# Side-chain swaps in a nanobody against a SnoaL-like protein

The target was a bacterial SnoaL-like domain-containing protein.

Target sequence: MTVPTGPGDLAAVVDRLAIDDVLSSYAAGLDAQDWRLWRSIFVPEVVFDMQSVHGRPPVLEEIDKTVSVIRVQFAGFRATQHVIVNRRHTIEGDRAQVLATMQAWHWFDERCYTMFGYYDDKLVRTAEGWRLAEVQLNLTRTDGDPAVMKDAWRRGKELIANV

Starting nanobody, numbered sequentially: QVQLQESGGGLVQPGGSLRLSCAASGLTGPLNVMSWYRQAPGKERELVATTVTGSRFIQYADSVKGRFTISRDNAKNTVSLQMNSLKPEDTAVYYCNLRDIDGSSKDEYWGQGTQVTVSS

Computed backbone of the complex, before any changes:
């Protein structure tokens, strides 16, 4: 059994770690509502495929618009926690795909709504590092009170409108 | 230097088909949007169909949905537009368009255009 030791083997390890850091920053940015961090892990225009969540087709969207919308909802949560694990990478040159298990808790005060599923994401290597180019969320189950999501939107709109 | 090479235009009868092709060369980044636009005489240039590198995302103008199919070969950076059930209203110069969306530039590139004429 040989241990990978060539420069190509090391580069692949570095790439996997860099991609994992992007996914970790996805979770950290959302949960800390650190929108500068969260925005920084994307290319300027991103394909979002949230069809499993709401049934609508994928969109190509400027990331600043996406941030402006989701920061409203997140302002309305008491807390969120995203866990992204079990990553499986396919890396070909300057493009990559990653499959990752996800679980996300969303609290509106004492009520919780939990999402279970996986990301099927695509990344590209830019001059500044690996960045998300496509986010596909595939829900498999949910648990708890789905009204948490609407209530967070409503409260977030009130909070943002008063700033 | 990004260059776009279009082909496949021509004269066709109503109800007929044409296949346009556009090959991109000189790309500097791994992520772009490639689109077909068209411009009929006296009208503004309008989007027909859009693709993104390595994605299943596709957007069509309502006027061509169900009749036109865009496809992309990412290895060759080539997009094709299969145009079926052509109508006189589809008569236009069709332009291939490419723009980088990976943050490396704001540059947008256009082909020279290929004429599609649908007439009896």
């Amino acid at each position: 059994m040989t241990v990978p030791t060539g420069p190509g083997d090391l580069a692949a390890v570095v790439d996997r770690l860099a991609i994992d850091d992007v996914l970790s920053s996805y979770a950290a940015g959302l949960d800390a509502q650190d929108w500068r961090l969260w925005r920084s892990i994307f290319v300027p225009e991103v394909v979002f495929d949230m069809q499993s969540v709401h049934g609508r087709p994928p969109v190509l969207e400027e990331i600043d618009k996406t941030v402006s919308v989701i920061r409203v909802q997140f302002a309305g949560f008491r807390a969120t926690q995203h866990v992204i694990v079990n990553r499986r990478h396919t890396i070909e040159g300057d493009r990559a795909q990653v499959l990752a298990t996800m679980q996300a808790w969303h609290w509106f005060d004492e009520r919780c709504y939990t999402m279970f599923g996986y990301y099927d994401d695509k990344l590209v290597r830019t001059a500044e590092g690996w960045r998300l180019a496509e986010v596909q969320l595939n829900l498999t189950r949910t648990d708890g009170d789905p009204a948490v999501m609407k209530d967070a939107w409503r409260r977030g709109k009130e909070l943002i409108a008063n700033v | 230097q990004v260059q776009l090479q279009e082909s496949g235009g021509g004269l066709v009868q109503p109800g007929g088909s044409l296949r346009l092709s556009c090959a991109a060369s000189g790309l500097t980044g791994p992520l772009n949007v490639m689109s077909w636009y068209r411009q009929a005489p006296g009208k503004e240039r309008e989007l027909v169909a859009t693709t993104v590198t390595g994605s299943r995302f596709i957007q069509y103008a309502d006027s061509v949905k169900g009749r036109f199919t865009i496809s992309r070969d990412n290895a060759k950076n080539t997009v094709s537009l299969q145009m079926n059930s052509l109508k006189p209203e589809d008569t236009a110069v069709y332009y291939c368009n490419l723009r980088d969306i990976d943050g490396s530039s704001k540059d947008e590139y256009w082909g020279q255009g290929t004429q599609v004429t649908v007439s009896s």

All structures and binding changes described here came from a model's predictions for each variant, not from measurement.

## Step 1: P30Y+S55H

Binder P30, in CDR1, rested against target D94 and V124, while S55, in CDR2, hydrogen-bonded to target E134. Predicted binding was greatly reduced, and the starting design remained the running best. The variant could not be placed reliably. Either ring may have fitted poorly where a compact residue had been.

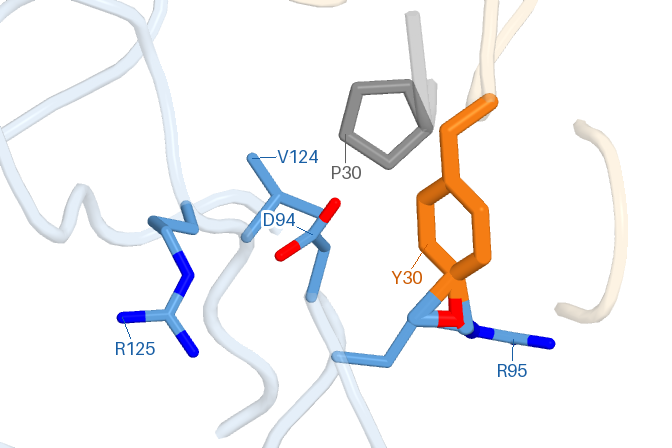
P30Y, with the old side chain gray, the new one orange, and target D94, R95, V124 and R125 blue. Only one of the repeated predictions is pictured each time, with dashes for its possible hydrogen bonds; the text goes by what most predictions agree on, which may be fewer bonds.

## Step 2: V52F+S55Q

In CDR2, V52 touched target V47 and L60, and S55 bonded to target E134. The calculation strongly disfavored the pair, which was dropped. No dependable pose emerged, so crowding by phenylalanine or a poor bonding geometry for glutamine remained guesses.

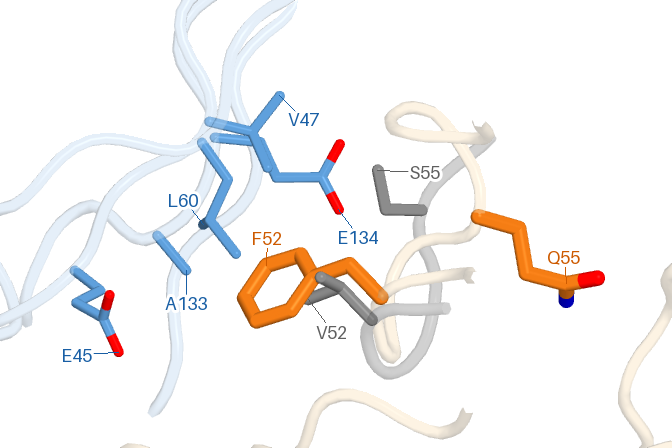
V52F+S55Q beside target E45, V47, L60, A133 and E134.

## Step 3: P30R+L31F+S55I

Binder L31 lay on a hydrophobic target patch of V43, V124 and A133. P30 touched target D94 and V124, and S55 bonded to target E134. Predicted affinity was higher, making this the running best.

R30 formed a salt bridge with target D94 and a backbone hydrogen bond with target R95. F31 covered the same patch as leucine, and I55 traded the hydrogen bond for packing against target V47 and A133. The pose shifted: binder I101 moved from target E45 to V43 and P44, binder R99 settled against E45, and binder V52 and T53 loosened from target V47 and R95, respectively. Charge pairing and fuller coverage of the patch may have helped, but no swap was isolated.

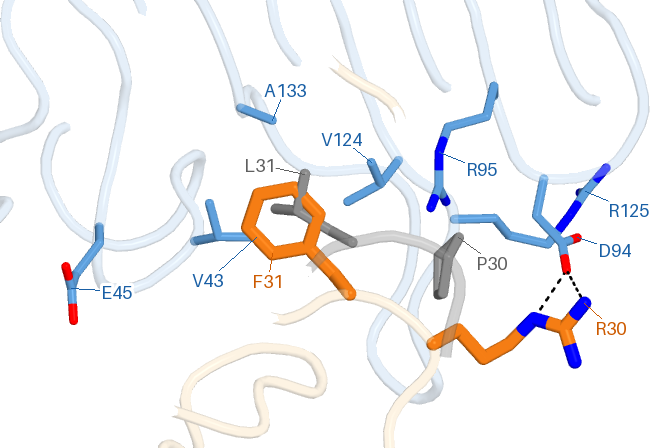
P30R+L31F with target V43, D94, R95, V124 and A133.

## Step 4: I55S+S105T

Binder I55 leaned on target V47 and A133, while S105, in CDR3, only grazed target P44. Predicted binding improved, and both swaps were carried forward. S55 regained its hydrogen bond to target E134, T105 stayed peripheral, and R30 lost its backbone bond to target R95. A hydroxyl probably suited the nearby carboxylate better than a hydrocarbon did, although threonine could also have contributed.

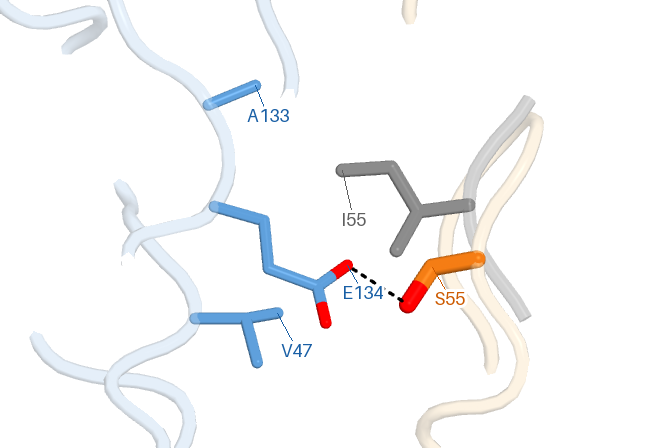
I55S near target V47, A133 and E134.

## Step 5: V33Y+R99S

V33, in CDR1, contacted target L60, and R99, in CDR3, formed a salt bridge with target E45. Predicted affinity fell far below the running best, and the model found no reliable arrangement. Serine could not replace arginine's charge, and tyrosine may have been too bulky.

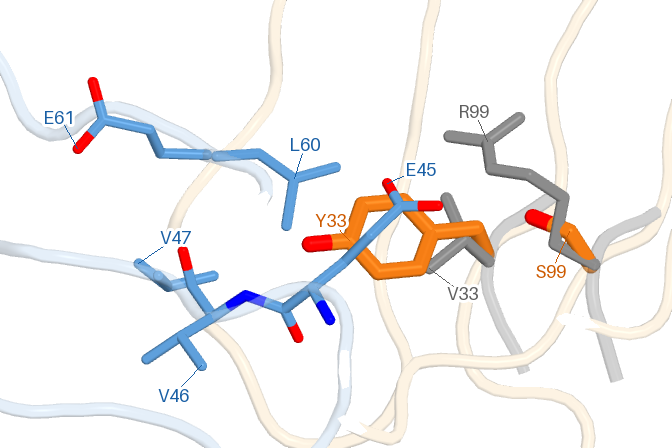
V33Y+R99S overlaid on the earlier pose, with target E45, V47 and L60.

## Step 6: V33N+R99K+S104H

Binder V33 touched target L60, R99 paired with target E45, and S104, in CDR3, held target E128 through backbone and side-chain hydrogen bonds. This combination was heavily disfavored by the calculation and discarded.

K99 kept the salt bridge, and H104 kept the bonds while also packing against E128. N33 left L60 to hydrogen-bond with E45, against which binder K106 no longer packed. Lost nonpolar contact may have mattered, but the largely preserved interactions did not explain so large a drop.

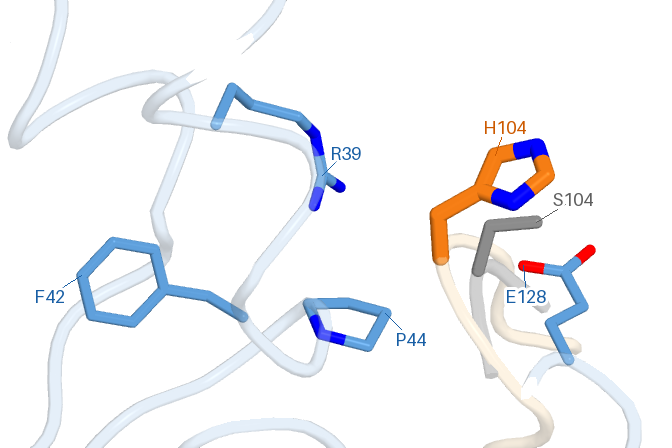
S104H with target R39, F42, P44 and E128.

## Step 7: F57M+R99S+G103I

F57, in CDR2, spanned target V47, P58, V59 and L60. R99 paired with target E45, and G103, in CDR3, skimmed target F42, V43, P44, T126 and E128. Predicted binding was sharply reduced, so the running best stood. With no trustworthy pose, the missing ring, the missing charge and crowding at the glycine were all possible causes.

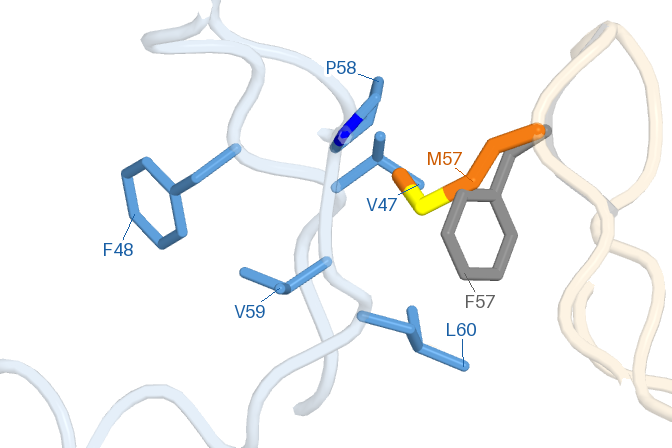
F57M overlaid on the earlier pose, with target V47, P58, V59 and L60.

## Step 8: F57G+T105I

Binder F57 covered target V47 and P58 through L60, whereas T105 just brushed target P44. The variant had much lower predicted affinity and was set aside. Its placement was uncertain. Stripping the ring from a broad hydrophobic surface seemed the likelier cause, though the swaps were not separated.

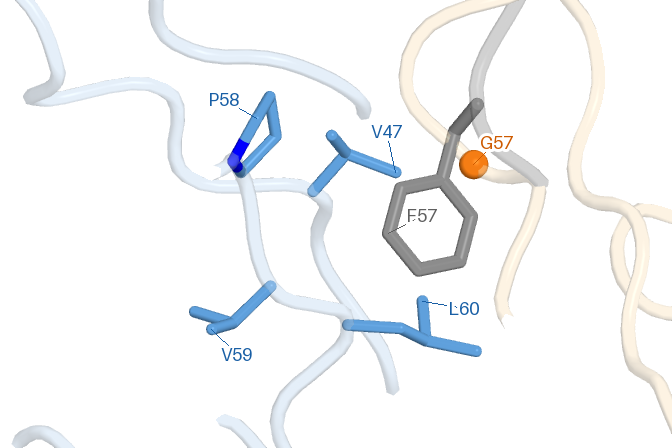
F57G overlaid on the earlier pose, with target V47, P58, V59 and L60.

## Step 9: D102L+G103L

In CDR3, D102 hydrogen-bonded to the backbone of target A127, and G103 lay lightly against target F42 through P44, T126 and E128. The calculation strongly favored the running best over this pair.

L102 touched target V124 instead of making the bond, and L103 only grazed target P44. Binder S104 lost its backbone bond to target E128, while binder R30 and K106 lost packing against target D94 and P44, respectively. The leucines probably disturbed how the loop sat.

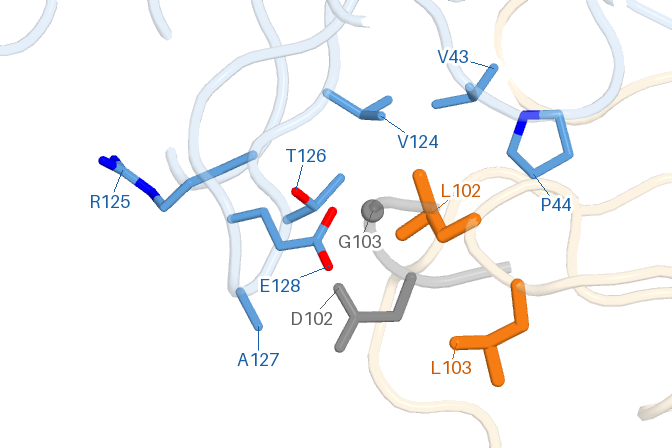
D102L+G103L among target P44, V124, T126, A127 and E128.

## Step 10: F57V+D102L+S104K

Binder F57 lay across target V47 and P58 through L60, while D102 and S104 bonded to target A127 and E128. Predicted binding dropped steeply, and nothing was kept.

V57 no longer reached L60, L102 met target V43 and V124, and K104 found no steady partner. The pose shifted, creating contacts that included a salt bridge from binder R56 to target D49, but breaking others, including the bond from binder S55 to target E134. The gains apparently did not offset the lost anchors.

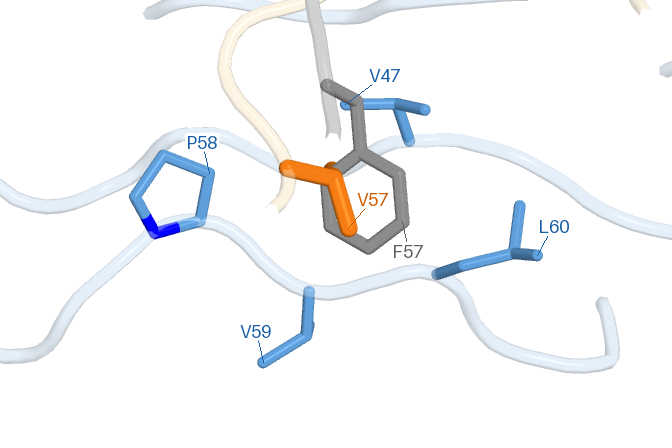
F57V against target V47, P58, V59 and L60.

## Step 11: R30P+T53S

Binder R30 formed a salt bridge with target D94, and T53, in CDR2, scarcely reached target R95. The pair was favored by the calculation and became the running best.

P30 made a backbone hydrogen bond to R95 and rested on target T126. S53 engaged R95 through both backbone and side-chain hydrogen bonds. The smaller residues may have let both loops approach that arginine, outweighing the lost salt bridge.

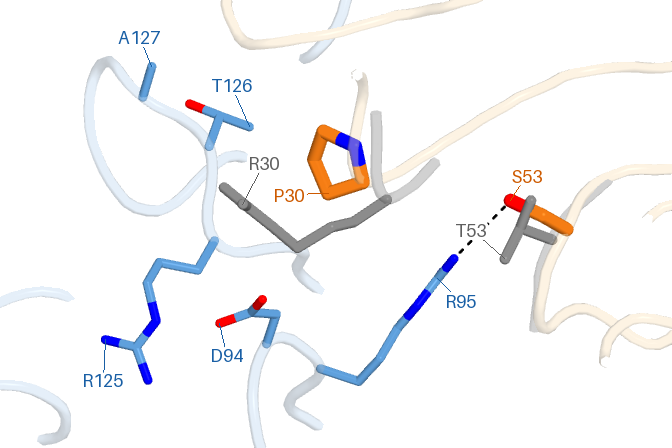
R30P+T53S with target D94, R95 and T126.

## Step 12: S53I+S104M

Binder S53 and S104 hydrogen-bonded to target R95 and E128, respectively. Predicted affinity was far lower, so both serines stayed. I53 merely packed against R95, and M104 reached target R39 but kept only the backbone bond to E128. Nonpolar contact seemed a poor substitute for hydroxyl bonds to these charged partners.

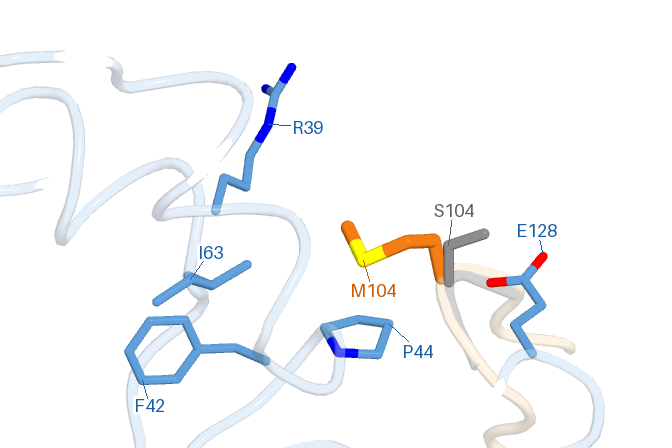
S104M near target R39, F42, P44 and E128.

## Step 13: G103K+K106R

In CDR3, G103 skimmed the target loops around P44 and E128. K106 lay against target P44 and E45 and formed salt bridges with target E45 and E62. Predicted binding was reduced, and the swaps were not retained.

K103 made only glancing contact. R106 touched E62 but kept a salt bridge only with E45. Binder P30 also lost its contacts with target R95 and T126, and F31 left target V43. Lysine at 106 may have bridged the glutamates better, or bulk at 103 may have nudged the interface.

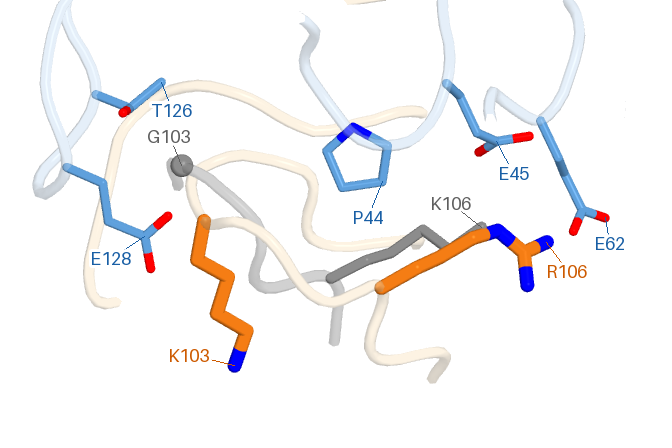
G103K+K106R with target P44, E45, E62, T126 and E128.

## Step 14: G54P+S104P

G54, in CDR2, lightly touched target R95, and binder S104 bonded to target E128. The calculation placed this variant far behind the running best and gave no reliable pose. Proline lacks both a hydroxyl and a backbone NH, and its rigidity could have distorted either loop.

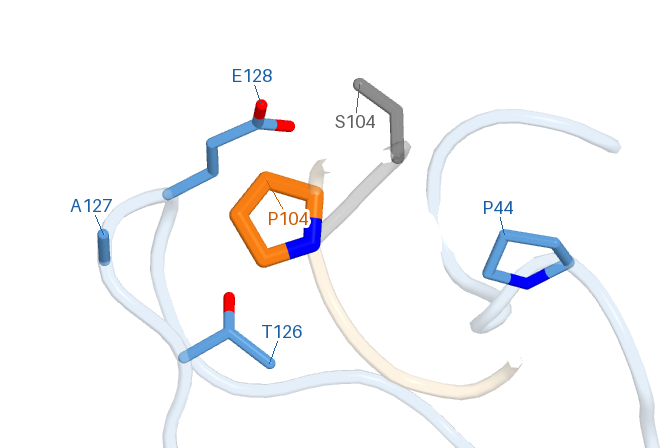
S104P overlaid on the earlier pose, with target P44, T126, A127 and E128.

## Step 15: F31E+S53D

Binder F31 covered target V43, V124 and A133, and S53 bonded to target R95. Predicted affinity was much lower, and the pair was rejected. The complex could not be modelled with confidence. A charge on the hydrophobic patch plausibly cost more than aspartate could gain near R95.

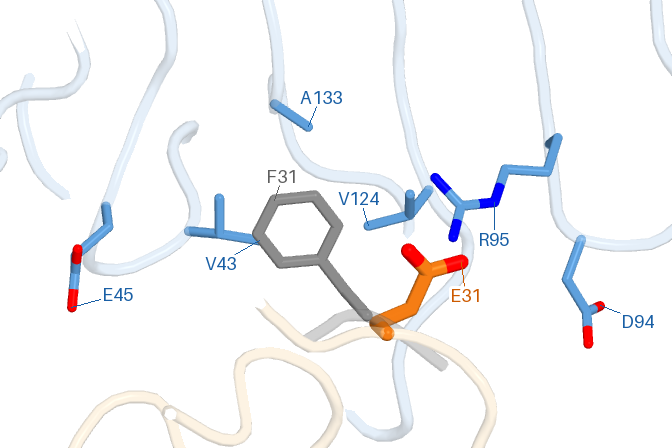
F31E overlaid on the earlier pose, with target V43, V124 and A133.

## What the target wants from a binder

The overall best came from step 11 and differed from the start by L31F+T53S+S105T. Its predicted binding was greatly improved over the start, with a confidently modelled interface.

Final sequence: QVQLQESGGGLVQPGGSLRLSCAASGLTGPFNVMSWYRQAPGKERELVATTVSGSRFIQYADSVKGRFTISRDNAKNTVSLQMNSLKPEDTAVYYCNLRDIDGSTKDEYWGQGTQVTVSS

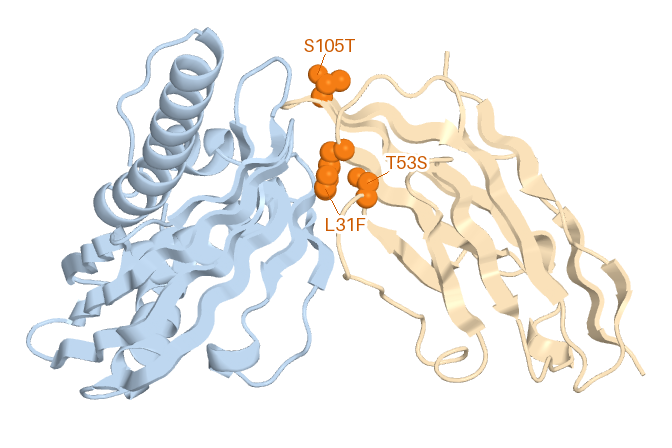
The final complex, with the target pale blue, the binder pale orange, and side chains that differ from the start as orange spheres.

The predictions favored aromatic binder residues on the hydrophobic patches: F31 on target V43, V124 and A133, and F57 on target V47 and P58 through L60. Binder V33 and V52 added aliphatic contact with target L60, as did I101 with target V43 and P44.

Around these, they favored short polar side chains: S53 for target R95, S55 for target E134, D102 for the target A127 backbone, and S104 for target E128. Positive binder residues R99 and K106 paired with target E45, with K106 also reaching target E62. Binder position 30 accommodated proline or arginine.

The calculation disfavored variants that shrank F57, put charge at 31, removed it at 99, made 53, 102 or 104 nonpolar, or replaced the glycines at 54 and 103. Because every step combined swaps, these preferences for single positions remained inferences.